Mutating a minibinder against a Mycobacteroides bacteriophage protein

Target, a bacteriophage protein from Mycobacteroides (possibly one domain of it): MGDCFQKIGDLDATAEEAPALAKSVRHWLVADGVVSGDLTDCLSIGLGHPPGQNWAAAVNAPDRTDGQWTALWTNGLHIEVGPMIYWDMEPDDPGCPQCGTQQRFDEFKGLDEWTRGLGLGVNDEYHCPICMRPSPVNEWLSSIGWGIGHLCLEFWNWPPLSEQFQTELIQRLSGHKILYLSGKL

Starting binder: RPPVDGGTYLAPVRVPAGVDVDLHFVKDVQDALRAEYPDFDFDFLGPLRFPGDEDLTLIFRATRKPR

Here is the predicted structure of the unmutated complex.
Amino acid sequence: MGDCFQKIGDLDATAEEAPALAKSVRHWLVADGVVSGDLTDCLSIGLGHPPGQNWAAAVNAPDRTDGQWTALWTNGLHIEVGPMIYWDMEPDDPGCPQCGTQQRFDEFKGLDEWTRGLGLGVNDEYHCPICMRPSPVNEWLSSIGWGIGHLCLEFWNWPPLSEQFQTELIQRLSGHKILYLSGKL
Amino acid sequence: RPPVDGGTYLAPVRVPAGVDVDLHFVKDVQDALRAEYPDFDFDFLGPLRFPGDEDLTLIFRATRKPR
């Protein structure tokens, strides 16, 4: 019995544009009633937005989803801005985009600055220790389904988010590429 | 635990296999870290489960508080 998360990470937002995009997306979700405009301790570990009256607009098969989930323990949305790594749960060995050689996760140094919260650009590069060519860290991470960036929406204990909602979110993010991840504690 | 180089560090916490982890448990760990390191605030970044390891690792970011 653990809590589940779904993350939508923006792969294109720069550090400079991420705060305004976050504000815009928050406003849209509140205005459409997907989440409550109140910031509460609904996530225990920090402030979040509880589900709004129109939560069903964001989920798959809302007619088959009992609304009782909104009354369960911790459920809500956290919007994070700042340098971060988008991961689900299980690290894997990233592969060089150019030569295909995998690096053991514990030897891969492309994330060092991002793990310290010091990552600067979504186009940061890492030199392959085998072929010596640089490639964007996000291209290395795509081989394992991870990413880096500056804006992430974290939905905790929500029903599965719909593809339609994800498409609409992409539009609200100026057509940016996104990474959808899910995991469980 | 935290080195001094700008005030932001990772704080991994291993949780033994068999312990039920939810956001309330994570909050308890977060509060314990805050109590032990009062000059820092802690944000939960997410769980990792390394291959071959039955333990769950909770990853926190430690940020030095403004003076």

All structures and binding outcomes here are predictions, with no experimental measurements behind them.

D5S/L45M/P47R is a better predicted binder than the starting design and becomes the reference. In the binder's second strand, L45 lies against target W87, whereas M45 reaches target E80 and M84 and makes a backbone hydrogen bond to target K7. R47 keeps proline's contacts with target F5, M89 and L185, and trades a backbone hydrogen bond to W87 for a bond to the K184 backbone. S5 has no lasting contact. The longer, flexible strand side chains plausibly help, though neither is tested alone.

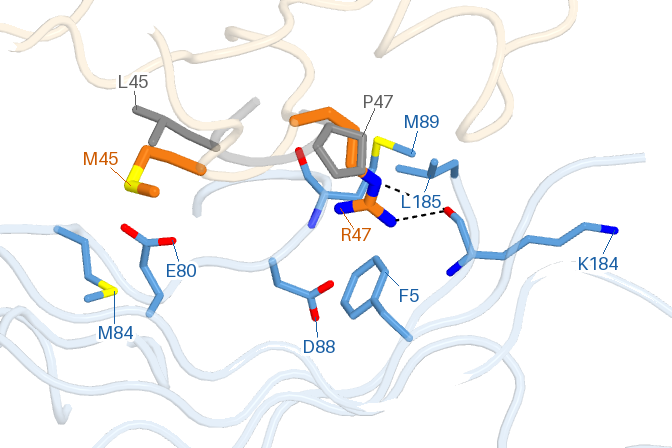
P47R and L45M near target F5, E80, M84, M89 and K184, with old side chains gray, new ones orange and target residues blue. Here and below, any dashes link polar atoms that lie close in one sampled model; the text counts only contacts that most of the models share.

D22K/F50I/R61E ranks far worse than the reference, and no reliable complex emerges. In the reference, R61 on the binder's third strand forms a salt bridge with target E80 and hydrogen bonds to the target backbone at V81 and P83. Glutamate would replace that attraction with repulsion. The variant also gives up F50, which touches target F105, and any relief from removing D22 beside target D3 fails to compensate.

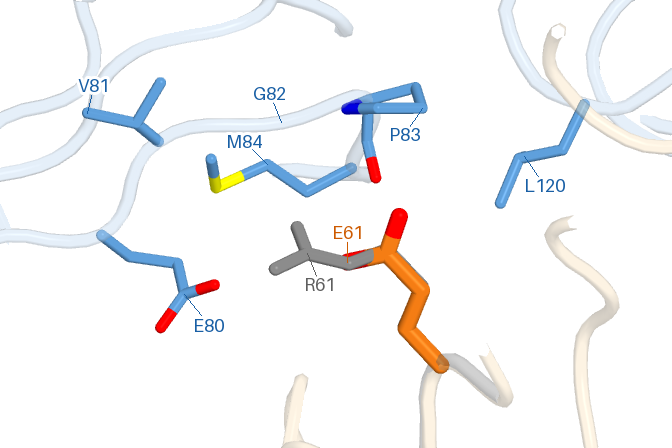
R61E, overlaid on the earlier design's pose, near target E80, V81 and P83.

With G7D/F50L/I59G the design ranks better, giving a new reference. The mutated positions do not explain the gain: D7 makes no stable contact, while L50 and G59 only graze target F105 and W87, which their predecessors pack against. Binder M45 picks up target W87 and binder L48 picks up target M89, so smaller side chains may let the second strand settle differently.

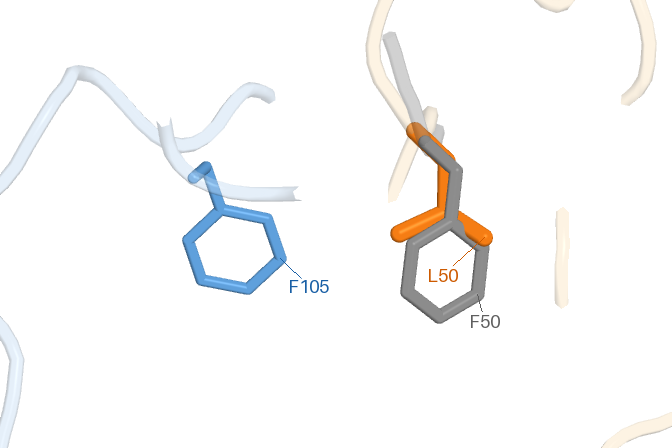
F50L beside target F105.

D22S/M45F/R47A is a much poorer predicted binder. F45 retains the backbone bond to target K7 and the contact with W87 but loses M84. A47 touches only target M89, giving up F5, L185 and the bond to K184. Binder L23 and F44 also lose target L185, so thinner packing there may outweigh the removal of the charge at binder position 22.

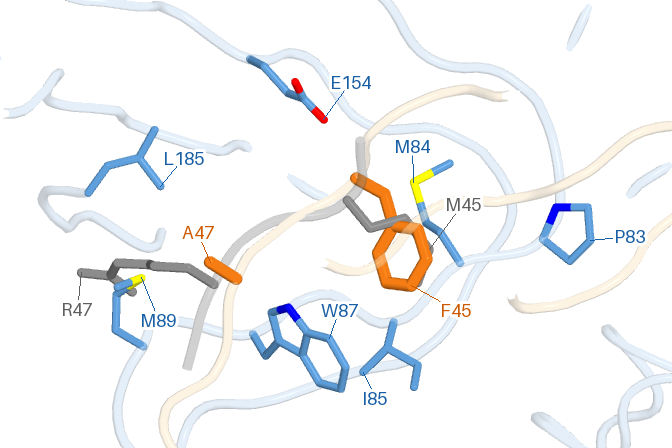
R47A and M45F near target M84, W87, M89 and L185.

F44Y/M45P/R47P also ranks far worse, with no dependable placement on the target. Proline has no backbone NH and could disrupt the bond from binder position 45 to target K7. Y44 adds a hydroxyl where phenylalanine sits among hydrophobic target I45, W156 and L185. The starting design accommodates P47, which makes the other mutations the likelier causes.

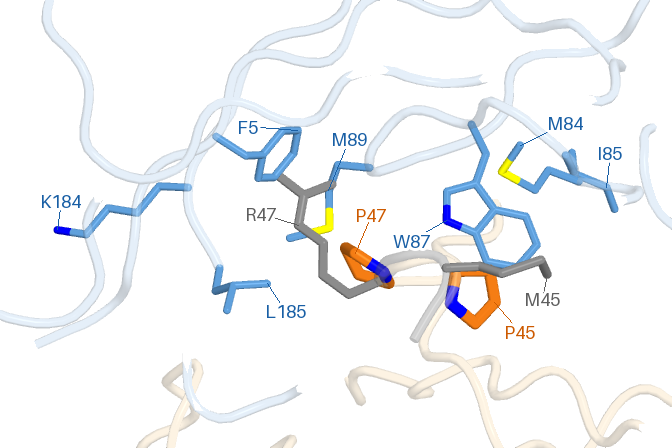
M45P and R47P, superimposed on the earlier design's pose, near target F5, M84, W87 and L185.

For V21I/L23E/F44W the ranking is far worse, and the binder's position is uncertain. L23, in the binder's helix, normally shares target I45, W156 and L185 with F44. Glutamate would put a charge in this greasy patch, next to acidic target D3, and tryptophan may crowd it. Binder V21 is only marginally in contact.

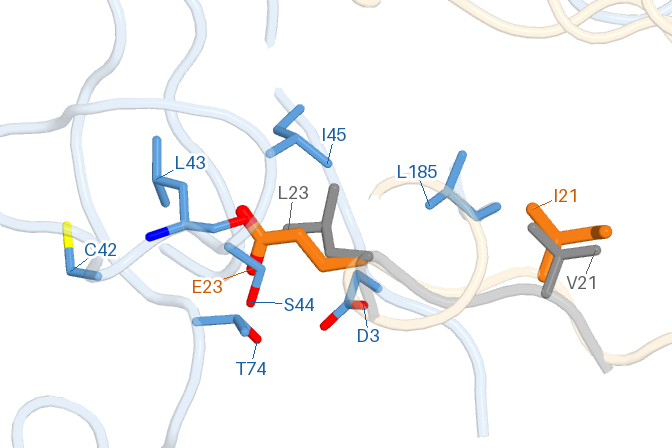
L23E and V21I, placed on the earlier design's pose, near target D3, I45 and L185.

T8I/G59A yields a better predicted binder and is carried forward as the reference. In the binder's first strand, T8 makes a backbone hydrogen bond with target G117; I8 instead rests against target P83. A59 restores the packing on target W87 that glycine nearly lacks. Both add modest nonpolar contact, and alanine generally suits a strand better than glycine, but their shares cannot be separated.

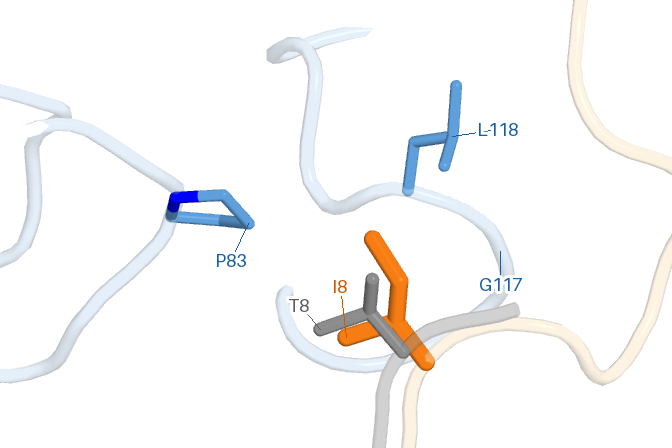
T8I near target P83, G117 and L118.

V21Y/R47M/L48Y ranks far below this reference. Binder R47 now also forms a salt bridge with target D88. Methionine loses it, along with the bond to target K184 and the contact with F5. Y48 keeps target W87 but exchanges W146 for P91 and F105, while Y21 remains peripheral. The new aromatic contacts seem a poor substitute for arginine's polar ones.

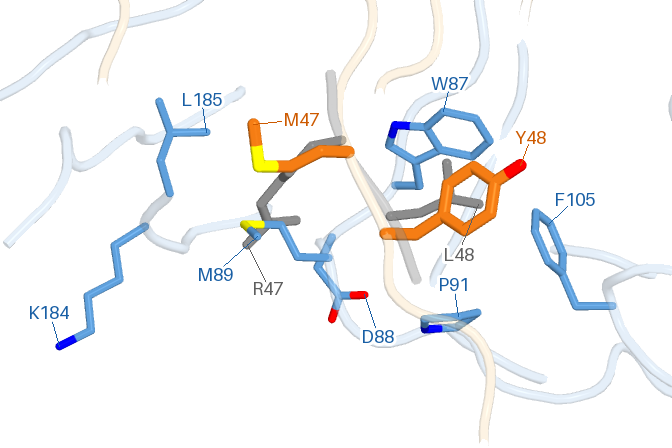
R47M and L48Y near target W87, D88, P91, F105 and K184.

P3S/L48F/R61E gives a much poorer predicted binder. E61 sits close to target E80, turning a salt bridge into a like-charge pair, and loses the bond to the target P83 backbone. F48 swaps target W146 for M89, and binder position 3 has no persistent contact either way. Charge reversal is the most evident suspect.

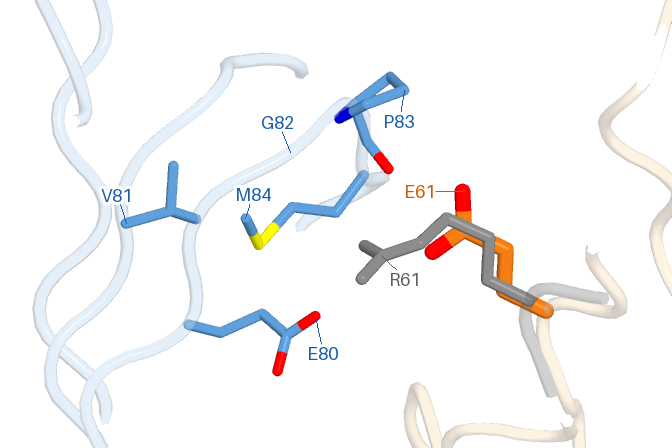
R61E near target E80, G82 and P83.

P3N/L23F/R61K ranks far worse and has no convincing docked arrangement. Lysine preserves the charge facing target E80 but may not reproduce arginine's hydrogen bonding. Phenylalanine stays hydrophobic but may fit poorly against target I45, W156 and L185. Either could account for the loss.

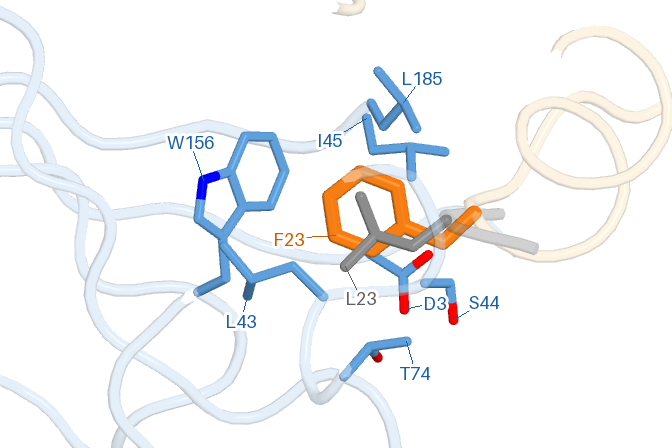
L23F near target D3, I45, W156 and L185.

H24Y/L50R is a far poorer predicted binder. On the binder's helix, H24 hydrogen bonds to target S44; Y24 instead packs against target S44, W73 and T74. R50 brings a positive charge near target R104. The binder shifts, its K27 leaving target I45 and its R47 leaving target F5. A new salt bridge from binder D7 to target R116 does not rescue it.

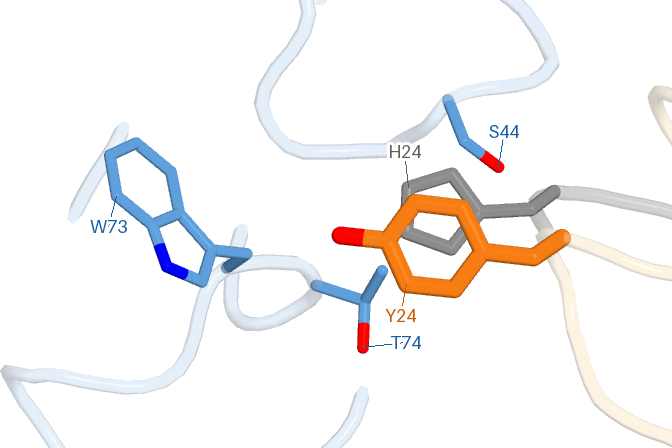
H24Y beside target S44, W73 and T74.

The ranking of K27V/R49V/R61N is far worse, with no trustworthy complex. The mutations remove the salt bridges from binder R49 and R61 to target E90 and E80, and shorten the helix side chain that lies along target S44 and I45. Lost charge pairing and lost reach could both contribute.

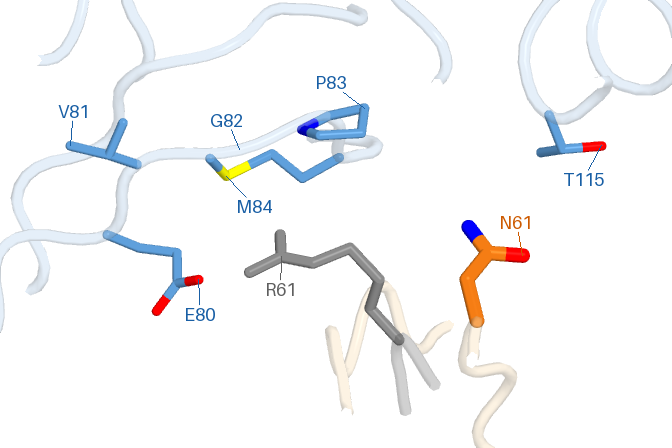
R61N, overlaid on the earlier design's pose, near target E80, G82 and P83.

Q30K/M45S/R47P ranks much worse. K30 preserves glutamine's bond to the target I45 backbone. S45 adds a backbone bond to target W87 but no longer touches M84. P47 keeps the nonpolar contacts with target F5, M89 and L185 while losing the polar links to D88 and K184, suggesting that packing alone is second best here. Binder P51 and L56 also lose their packing.

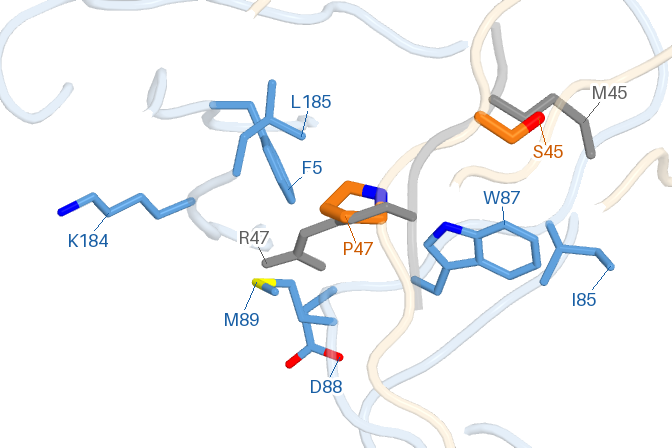
R47P and M45S near target F5, W87, D88, M89 and K184.

L10I/R49H/L56Q is a poorer predicted binder. H49 retains the backbone hydrogen bond with target M89 but loses the packing against it and the salt bridge to E90. Polar Q56 also leaves target M89. I10 gains target T115, which apparently does not offset the reduced cover on that methionine.

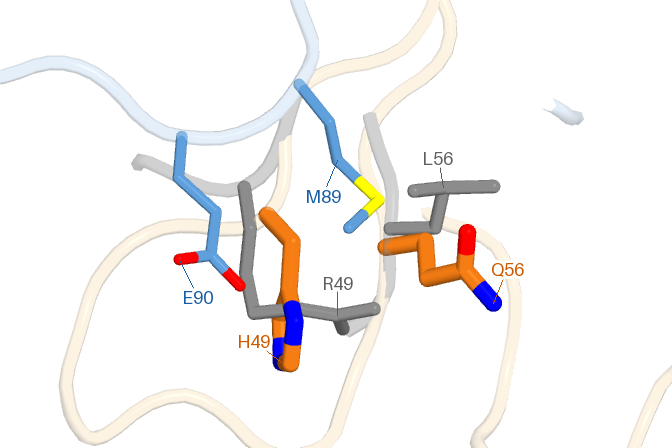
R49H and L56Q beside target M89 and E90.

L23Q/V26F/A59Y ranks far worse, and the binder finds no well-defined position. Q23 would bring a polar group to target I45, W156 and L185. F26 and Y59 put large rings where small side chains meet target I45 and W87, so crowding is also possible.

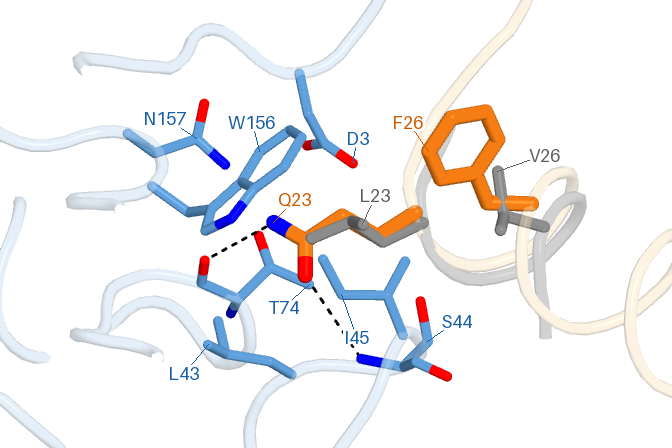
L23Q and V26F near target D3, I45 and W156.

R49E/R61L makes a much poorer predicted binder. E49 keeps its backbone bond with target M89 but cannot pair with E90. L61 leaves target E80 and P83 for W114. Binder I8 and L10 gain contacts, but the bonds from binder Q30 to target I45 and binder M45 to target K7 disappear. Nonpolar gains do not seem to replace the arginines.

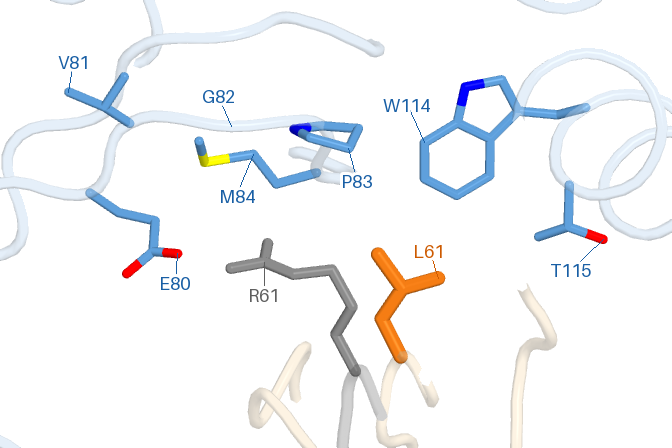
R61L near target E80, P83 and W114.

The best design overall is the reference carrying D5S/G7D/T8I/L45M/P47R/F50L/I59A. It ranks far better than the start, and its predicted interface is confident.

Final binder: RPPVSGDIYLAPVRVPAGVDVDLHFVKDVQDALRAEYPDFDFDFMGRLRLPGDEDLTLAFRATRKPR

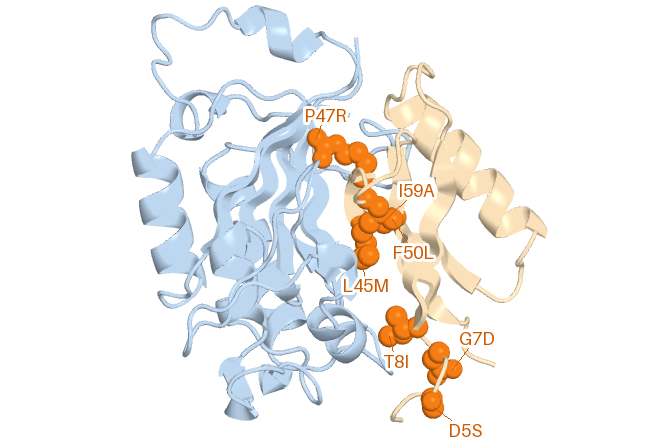
The whole final complex, with the target pale blue, the binder pale orange and side chains that differ from the start as orange spheres.

Because the mutations come in groups, single-position preferences remain inferences. The predictions favor hydrophobic cover of target I45, W156 and L185 by binder L23 and F44, with V26 and K27 also against I45. Binder H24 and Q30 add hydrogen bonds to target S44 and I45. Around target M84, W87 and M89, they favor flexible or aliphatic side chains: binder M45, L48, L56 and a small A59, with I8 on nearby target P83. Backbone bonds from binder positions 45 and 49 to target K7 and M89 accompany this packing.

They also favor arginine at binder positions 47, 49 and 61, facing target D88, E90 and E80, where it combines charge with packing and, at 47 and 61, hydrogen bonds to the target backbone. Every variant that replaces one of these arginines ranks worse, including the one with K61. The changes to avoid, on these predictions, are acids at binder positions 49 and 61, polar or aromatic replacements for L23, proline at 45, larger rings at 44, aromatics at 48 and 59, and a positive charge at 50 near target R104.